# Changing a minibinder against Brassicaceae carbonic anhydrase

Target carbonic anhydrase: MVVSSISRKKPSLYNALAKSQNPKFLVFACSDSRVSPSHILNFQPGEAFEIRNIANMVPLFDKTQHSGAGAAMEYPITKLNVENILVIGHSRCGGIKALMSIEDDAAPNKSVFIENWVKIGTSAKNKIKEEFKDLSFEEQCTHCEKEAVNVTLGNLLSYPFVRERVEKGKLALRGAHYDFVDGTFELWELDVKTTPAFAFS

Starting binder: MIRRRLRRLLRRYRDDPRFQSFLDLVEFLYDRYRERRGLENEDDSVLLIAKKGNRFRAIIGPASTAEIIERRLRRDRR

The predicted pose of the binder on its target:
Amino acid sequence: MVVSSISRKKPSLYNALAKSQNPKFLVFACSDSRVSPSHILNFQPGEAFEIRNIANMVPLFDKTQHSGAGAAMEYPITKLNVENILVIGHSRCGGIKALMSIEDDAAPNKSVFIENWVKIGTSAKNKIKEEFKDLSFEEQCTHCEKEAVNVTLGNLLSYPFVRERVEKGKLALRGAHYDFVDGTFELWELDVKTTPAFAFS
Amino acid sequence: MIRRRLRRLLRRYRDDPRFQSFLDLVEFLYDRYRERRGLENEDDSVLLIAKKGNRFRAIIGPASTAEIIERRLRRDRR
Repeated sequence: MVVSSISRKKPSLYNALAKSQNPKFLVFACSDSRVSPSHILNFQPGEAFEIRNIANMVPLFDKTQHSGAGAAMEYPITKLNVENILVIGHSRCGGIKALMSIEDDAAPNKSVFIENWVKIGTSAKNKIKEEFKDLSFEEQCTHCEKEAVNVTLGNLLSYPFVRERVEKGKLALRGAHYDFVDGTFELWELDVKTTPAFAFS
Repeated sequence: MIRRRLRRLLRRYRDDPRFQSFLDLVEFLYDRYRERRGLENEDDSVLLIAKKGNRFRAIIGPASTAEIIERRLRRDRR
């Protein structure tokens, strides 16, 4: 009963959206209930195409694997022509904590999907464990949250339709980290010199 | 001192399309962040921009975190 009145409060916006959508952003964010991109950044309907998963990760391009992830990326990039990809990591990320907790020589674990998924970020884990060996586990996780975003950004460049548009200046990739404890939002560019995807074209 | 550094950054990269693209995004996100804060809290917000190596970086947060944000940018600026 009350639901029908919501769309009438913004009739011009939804009339236009019913005809088409033209988002400028493709946003990867964690599925964590505390970090909805539309809430933390106040995106309005139609502004951002959102993909949410555990720890905001993207696997390397692999056309032999069917994937909802591949289609979810291809559509906004090639059909909607988004101008920005924003990968948003966050504080207290359970998926990054799980990644950082995996033992190097551990036997296959008991989780069906989670461990194999977060292992996409293994190079971030290894870098943080080496570079910040003296920090507490919690501090290492915070660094890994940001470095795993960089892994995702590099993996995005393994997708031909992403790389082509970045090279033509039509698509920009950005990393980010939201700390929901203190409310800070950090944004950064790729470091092109250290991004593996540009080194292995 | 800090204002001089920020003004120098803006002047040096004003005509750089990469910097302009980054700055446009930061300003958009900052405005949306501030709007959200105004809906939930009547808090002031702060935006700081810096360059680390070959990449631009920005941090947005409540004004109460300004010292923490400036420390993060100083530590990373090499």

All structures and binding outcomes here are computed predictions, not measurements.

## Design 1: leucine 25 to valine, asparagine 54 to glycine, threonine 65 to lysine

Do these changes to the binder favour binding or disfavour it?

Prediction: They favour it, and this becomes the template, the best design so far, on which further changes are made.

In binder helix 2, Leu25 lies against target Phe25, Arg174 and Leu187. The smaller valine keeps only Phe25, while binder Leu29 gains target Phe25 and Phe185. In the binder's loops, Gly54 gives up a marginal contact, and Lys65 trades contact with target Thr184 for a salt bridge to Asp182. Repacking and charge pairing may both contribute.

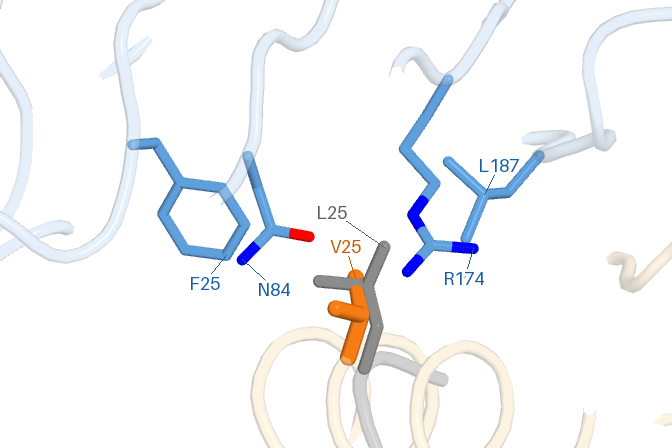
Leucine 25 to valine near target Phe25, Arg174 and Leu187, with the old side chain gray, the new one orange and target residues blue. These views use one predicted model apiece and draw its polar contacts as dashes; a bond that most other predictions lack is treated as absent in the text.

## Design 2: arginine 12 to proline, arginine 55 to valine, arginine 77 to phenylalanine

Would these changes hurt how the binder sticks to the target?

Prediction: Yes, they should hurt, so the template stays.

On binder strand 2, Val55 touches target Glu189 and Asp191, where arginine touched Trp188 and Asp191. In helix 3, Phe77 loses arginine's contact with target Phe132. Binder position 12 stays off the interface, but proline may disrupt helix 1, and the binder shifts on the target.

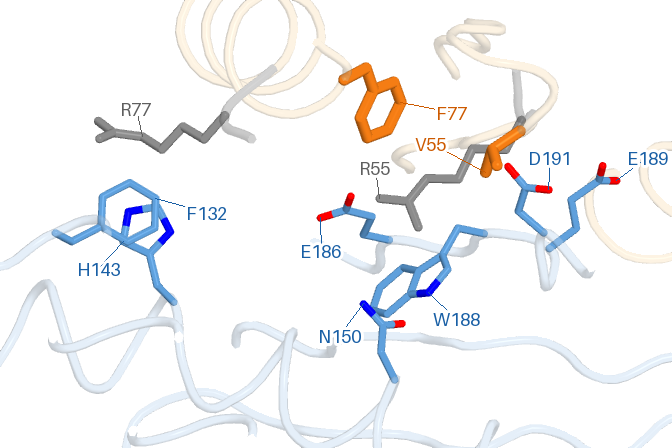
Arginine 55 to valine and arginine 77 to phenylalanine, with target Phe132, Trp188, Glu189 and Asp191.

## Design 3: tyrosine 33 to asparagine, arginine 57 to histidine

Would this pair strengthen the binder's grip?

Prediction: No, binding stays roughly where it was, and the template is kept.

Asn33, in binder helix 2, loses tyrosine's hydrogen bond to the target Gly183 backbone, which binder Arg37 picks up. On strand 2, His57 replaces a salt bridge to target Glu186 with a hydrogen bond and leans on Trp188. These replacements may offset the losses.

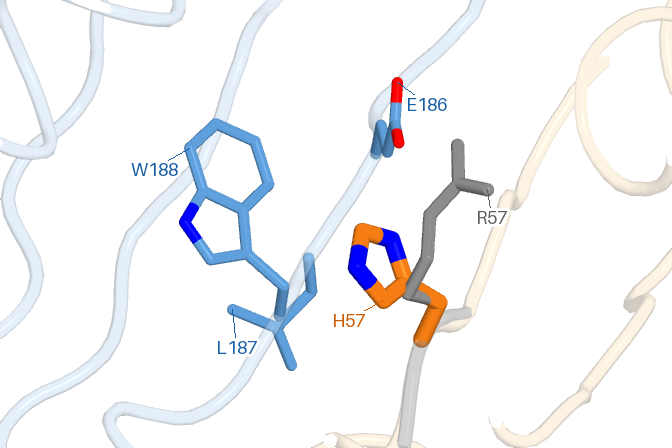
Arginine 57 to histidine beside target Glu186 and Trp188.

## Design 4: arginine 18 to leucine, phenylalanine 22 to tyrosine, arginine 32 to tyrosine

Is this variant an improvement on the template?

Prediction: No, it is a large step backward and is dropped.

All three sit in binder helix 2. Position 18 only grazes the target before and after. Tyr22 keeps phenylalanine's contacts and adds a hydrogen bond to the target Leu187 backbone. Tyr32 spreads over target Leu41, Asn42 and Phe43, but its salt bridge to Glu47 becomes a hydrogen bond. Binder Phe28 loses target Lys24 and Phe43, so the new contacts may come at the expense of neighbouring ones.

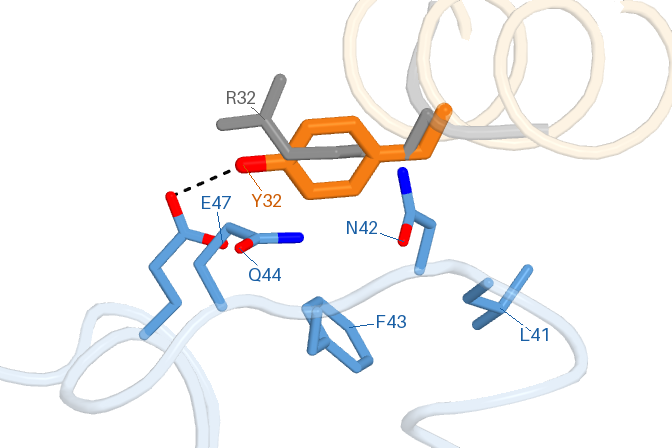
Arginine 32 to tyrosine among target Leu41, Asn42, Phe43 and Glu47.

## Design 5: aspartate 16 to asparagine, arginine 57 to phenylalanine

Good or bad for binding?

Prediction: Neither, so the template stands.

Binder loop position 16 has no lasting target contact either way. Phe57 gives up the salt bridge to target Glu186 and rests against Trp188. As with histidine, contact between rings seems an adequate substitute.

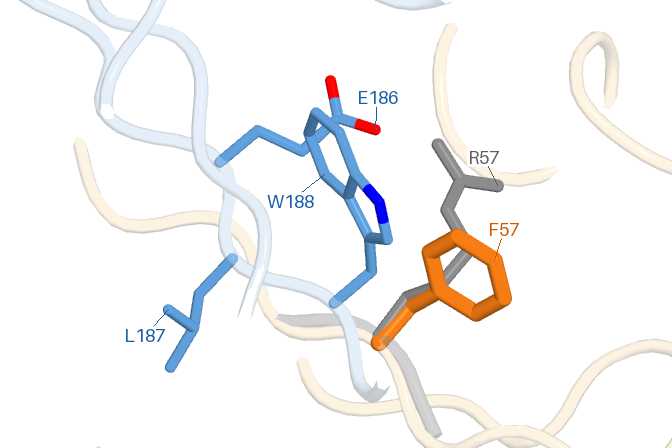
Arginine 57 to phenylalanine near target Glu186 and Trp188.

## Design 6: tyrosine 13 to leucine, leucine 29 to methionine, phenylalanine 56 to asparagine

Would you expect these changes to destabilise the complex?

Prediction: Yes, it is likely destabilised, and they are set aside.

Leu13, in binder helix 1, newly reaches target Phe198. Met29 stays in its hydrophobic patch, exchanging target Phe43 for Leu41 and Leu86. On strand 2, Asn56 keeps the backbone pairing with target Glu189, but binder Ile60 loses its packing against target Phe185. Removing the ring at 56 may loosen the strand, though no change is tested alone.

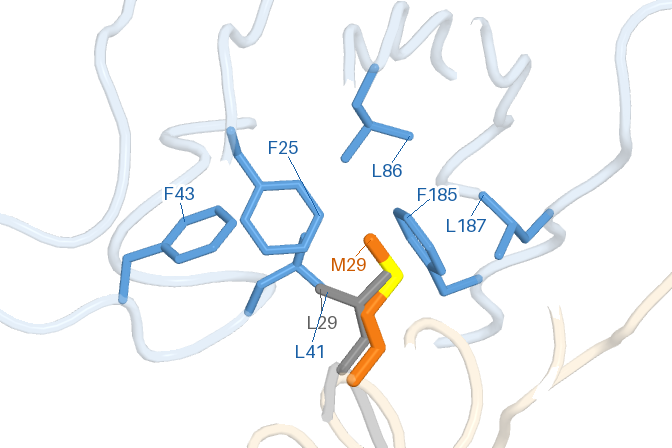
Leucine 29 to methionine among target Phe25, Leu41, Phe43, Leu86, Phe185 and Leu187.

## Design 7: arginine 36 to glutamine, leucine 48 to alanine

Does this pair favour binding or disfavour it?

Prediction: It favours binding and becomes the template.

Arg36, in binder helix 2, spreads across target His39, Ile40 and Asn42. The shorter, neutral glutamine concentrates on His39, hydrogen bonding to both its backbone and side chain, which may be a neater fit. Binder position 48, on strand 1, stays off the interface, so any effect there is presumably indirect.

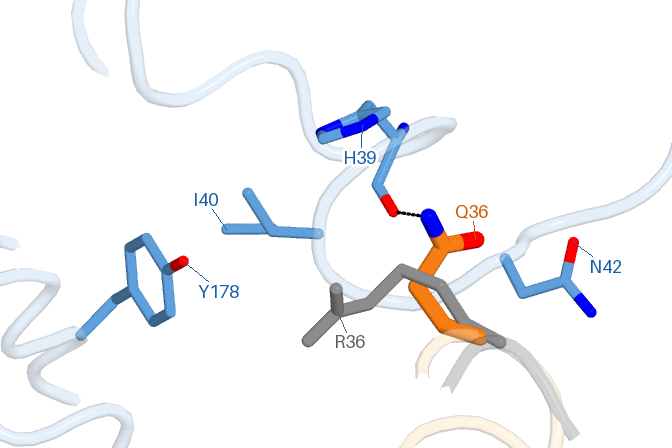
Arginine 36 to glutamine beside target His39, Ile40 and Asn42.

## Design 8: arginine 55 to aspartate, isoleucine 68 to glutamate

Would these changes hurt how the binder sticks?

Prediction: No, they likely have no real effect, and the template stays.

Binder Asp55 exchanges arginine's contact with target Glu189 for a hydrogen bond to the Asp191 backbone. In helix 3, Glu68 loses isoleucine's slight touch on target Asp182, and binder Arg72 moves its salt bridge from Asp182 to Glu186. The exchanges appear to balance.

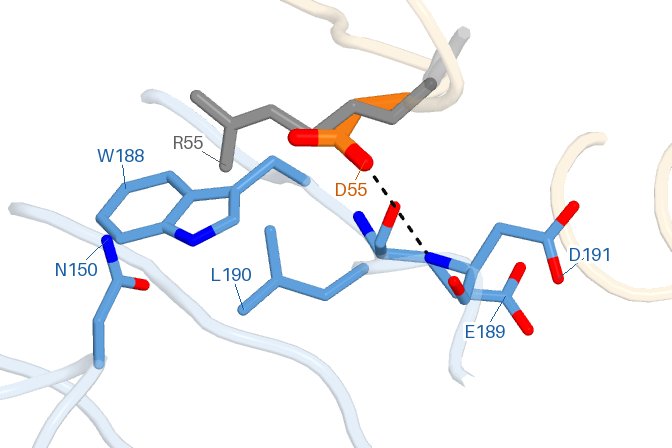
Arginine 55 to aspartate near target Glu189 and Asp191.

## Design 9: arginine 18 to glutamate, arginine 77 to lysine

Would these changes tighten the grip on the target?

Prediction: No, binding is about the same, so neither is kept.

Binder Glu18 loses arginine's salt bridge to target Glu189. Binder Lys77 leaves target Trp188 and the like-charged Lys146, just brushing Glu131. A lost attraction and a relieved repulsion may cancel.

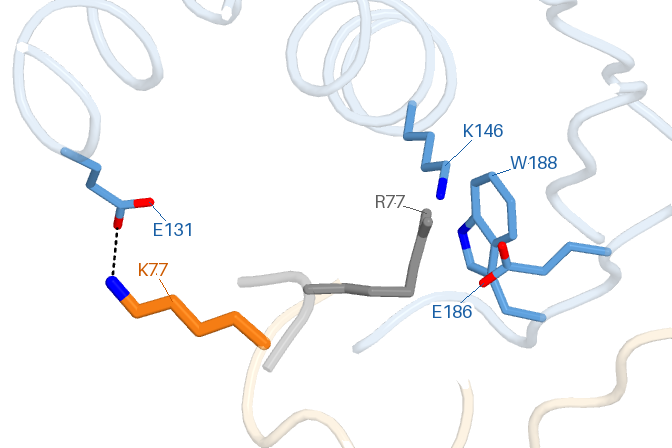
Arginine 77 to lysine with target Glu131, Lys146 and Trp188.

## Design 10: phenylalanine 22 to isoleucine, arginine 37 to serine

Does this variant improve on the template?

Prediction: No, it is a step backward and is discarded.

Binder Ile22 keeps target Leu187 and Glu189 but misses Trp188, which the phenylalanine ring reached. Further along helix 2, Ser37 loses arginine's hydrogen bond to target Tyr178. Binder Leu29 also loses target Leu41 and Leu187, suggesting a less snugly seated helix.

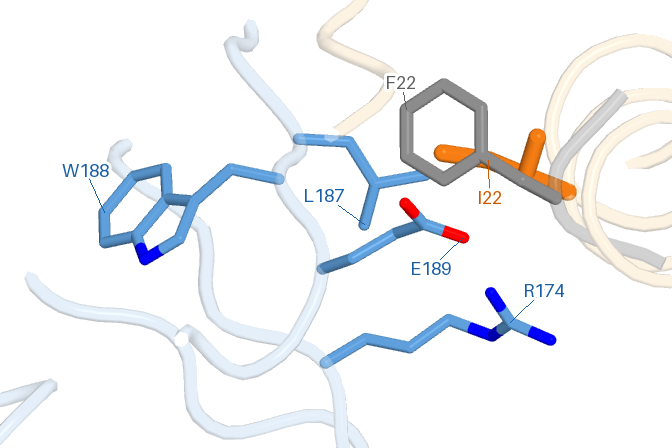
Phenylalanine 22 to isoleucine against target Leu187, Trp188 and Glu189.

## Design 11: glutamine 36 to threonine, arginine 57 to phenylalanine

Is this pair good or bad for binding?

Prediction: Neither good nor bad, and the template is unchanged.

Binder Thr36 trades the hydrogen bonds to target His39 for contact with Ile40, so those bonds seem dispensable. Binder Phe57 keeps target Trp188, while binder Arg72 takes over the salt bridge to Glu186.

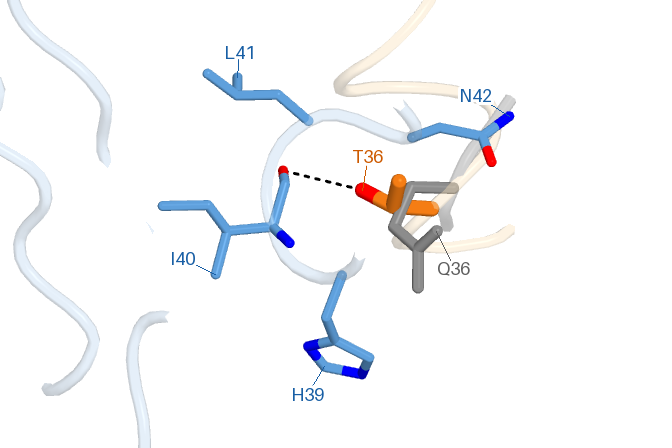
Glutamine 36 to threonine near target His39 and Ile40.

## Design 12: phenylalanine 22 to tyrosine, arginine 57 to leucine, alanine 58 to tyrosine

Would you expect this set to destabilise the complex?

Prediction: Yes, severely, so it is not kept.

Binder Tyr22 gains target Arg174 but loses Trp188. Binder Leu57 touches target Glu186 without a salt bridge and also loses Trp188. On strand 2, Tyr58 keeps its backbone pairing with target Leu187 and now presses against that residue. Binder Ser21 and Leu29 lose target Arg174 and Phe185 respectively, so the added bulk may crowd helix 2.

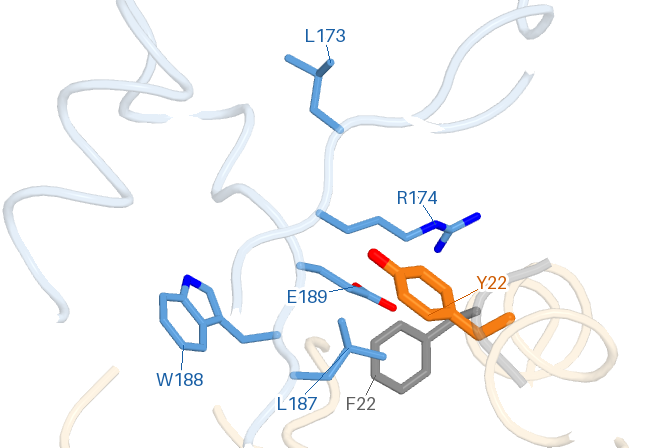
Phenylalanine 22 to tyrosine near target Arg174, Leu187, Trp188 and Glu189.

## Design 13: tyrosine 13 to asparagine, arginine 55 to aspartate

Is binding favoured or disfavoured by this pair?

Prediction: It is favoured, making this the new template.

Binder Asp55 again leaves target Glu189 and hydrogen bonds to the Asp191 backbone, this time also touching Leu190. Binder position 13 makes no lasting contact before or after. Since Asp55 brought no gain alongside Glu68 in design 8, it cannot simply take the credit.

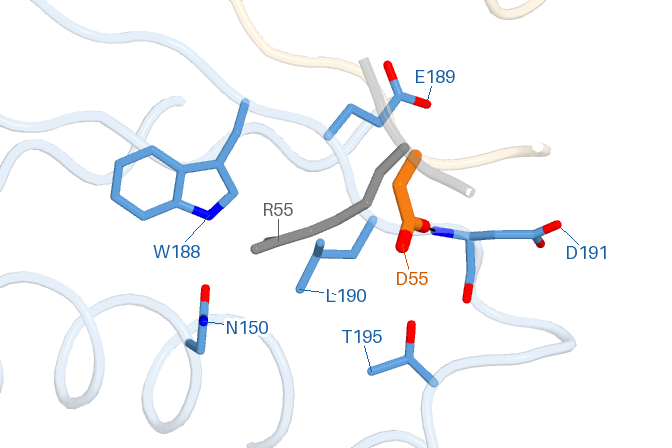
Arginine 55 to aspartate with target Glu189, Leu190 and Asp191.

## Design 14: phenylalanine 56 to tyrosine, arginine 57 to alanine, arginine 78 to valine

Would these changes hurt the binder's hold?

Prediction: Yes, they are expected to hurt, and the template stays.

Binder Tyr56 meets target Glu189 just as phenylalanine did, and terminal position 78 remains clear of the target. Binder Ala57 loses the salt bridge to target Glu186 and only skims Trp188. That is the likeliest cost, since alanine, unlike histidine or phenylalanine, offers nothing in exchange.

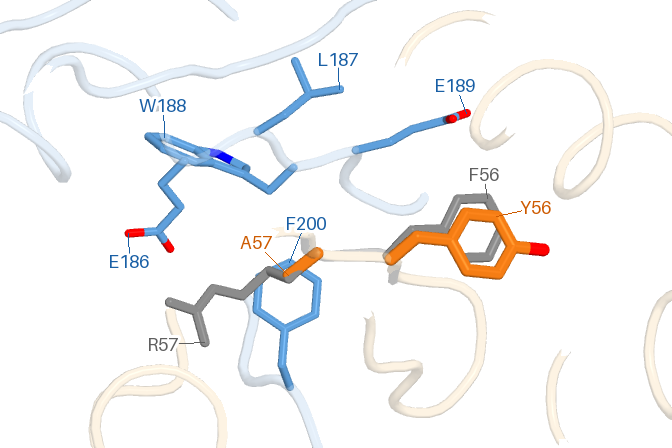
Phenylalanine 56 to tyrosine and arginine 57 to alanine along target Glu186 to Glu189.

## Design 15: arginine 18 to alanine, glutamate 35 to lysine, isoleucine 68 to valine

Would this set strengthen the grip?

Prediction: No, it weakens the grip and is dropped.

Binder Ala18 loses the salt bridge to target Glu189, and Lys35, also in helix 2, loses glutamate's hydrogen bond to target Asn42. Binder position 68 has no steady partner either way. Design 9 tolerated losing the same salt bridge, which casts some suspicion on the charge reversal at 35.

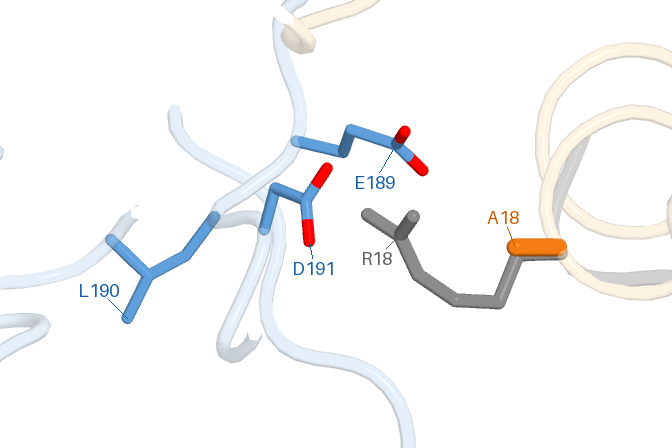
Arginine 18 to alanine near target Glu189 and Asp191.

## Design 16: serine 21 to asparagine, alanine 58 to tyrosine, isoleucine 69 to lysine

Is this variant better than the template?

Prediction: No, it is far worse and is set aside.

Asn21, in binder helix 2, preserves serine's hydrogen bond to target Arg174. In helix 3, Lys69 loses isoleucine's contact with target Thr184. Binder Tyr58 keeps its backbone pairing, but as in design 12, binder Leu29 loses target Phe185. The repetition suggests there is little room for a ring at 58.

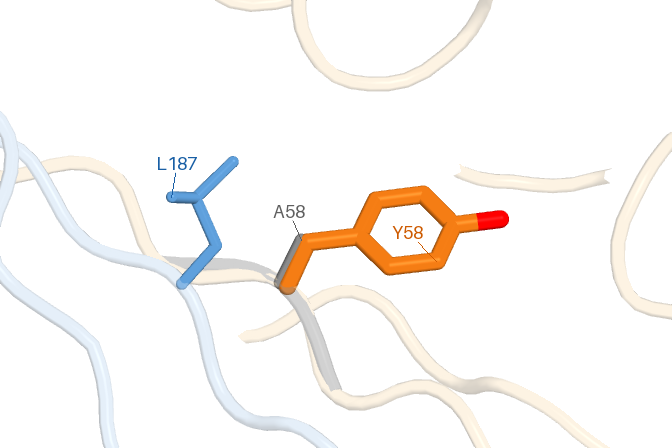
Alanine 58 to tyrosine beside target Leu187.

## Design 17: glutamine 20 to valine, isoleucine 68 to glutamate, aspartate 76 to phenylalanine

Good or bad for binding?

Prediction: Good, and this becomes the template.

In binder helix 3, Phe76 makes no lasting contact but removes a negative charge near target Glu186, which binder Arg57 now lies against. Relieved repulsion is plausible, although binder Glu68 introduces a like charge near target Asp182. Position 20, in helix 2, stays off the interface. The contacts explain this gain only partly.

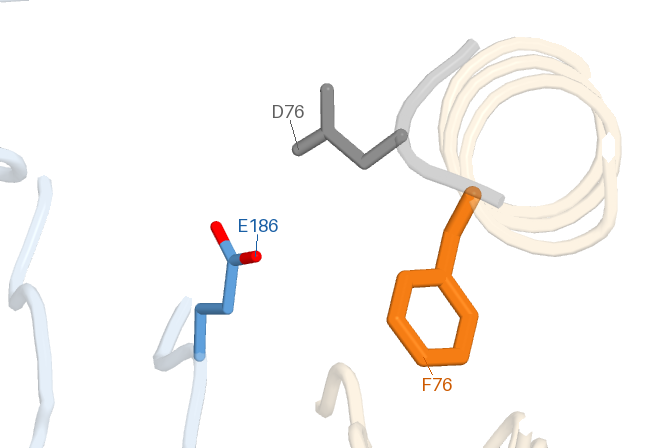
Aspartate 76 to phenylalanine near target Glu186.

## Design 18: valine 25 to tryptophan, glutamate 35 to glutamine, glycine 61 to histidine

Would you expect these changes to destabilise the complex?

Prediction: Yes, greatly, so the template stays.

Binder Trp25 reaches target Leu86 and Leu187 but loses Phe25, while binder Phe28 and Leu29 lose target Phe43 and Phe185 respectively. The large ring may wedge helix 2 out of place. Binder Gln35 loses the hydrogen bond to target Asn42, and His61, on strand 2, lies against target Thr184, which glycine only grazed.

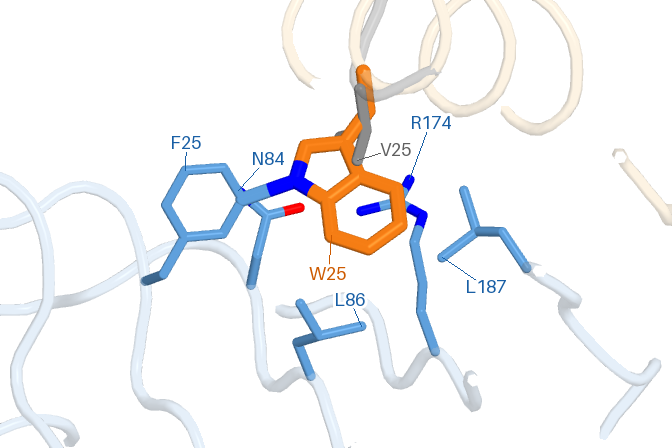
Valine 25 to tryptophan among target Phe25, Leu86, Arg174 and Leu187.

## The best design

Design 17 is the best overall, carrying the changes from designs 1, 7 and 13 along with its own. It is predicted to bind far better than the starting binder, and its interface is modelled with confidence.

Final sequence: MIRRRLRRLLRRNRDDPRFVSFLDVVEFLYDRYREQRGLENEDDSVLAIAKKGGDFRAIIGPASKAEEIERRLRRFRR

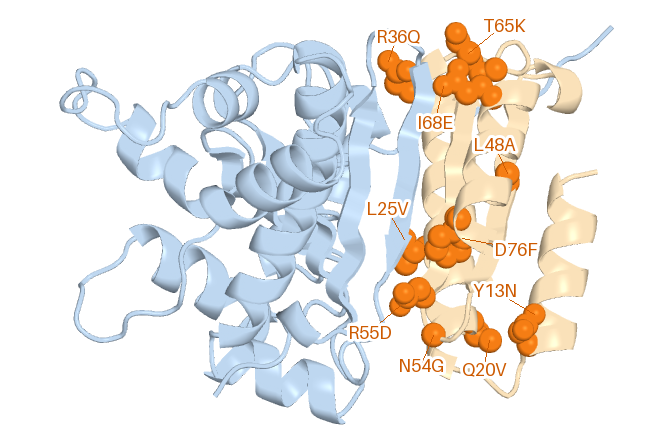
The final complex, with the target pale blue, the binder pale orange and side chains that differ from the start as orange spheres.

## What this target wants from a binder

The predictions favour a strand and a helix working together. Binder positions 56, 58 and 60 pair through their backbones with target Glu189, Leu187 and Phe185. Helix 2 lays Phe22, Val25, Phe28 and Leu29 over a largely hydrophobic surface that includes target Phe25, Leu41, Phe43, Phe185, Leu187 and Trp188. The preferred side chains are phenylalanine at 22 and 56, a modest hydrophobic one at 25 and alanine at 58.

Around this core, the best predictions pair binder Arg32 with target Glu47, Glu35 with Asn42, and Lys65 with Asp182. Binder position 57 accepts arginine, histidine or phenylalanine, position 36 suits glutamine or threonine, and position 55 accommodates aspartate.

The predictions argue against tyrosine at binder positions 22 or 58, tryptophan at 25, alanine at 57 and perhaps an acidic side chain at 76. Because changes come in groups, these preferences are inferences. The recurring warning is that bulky side chains can add contacts of their own while their neighbours lose theirs.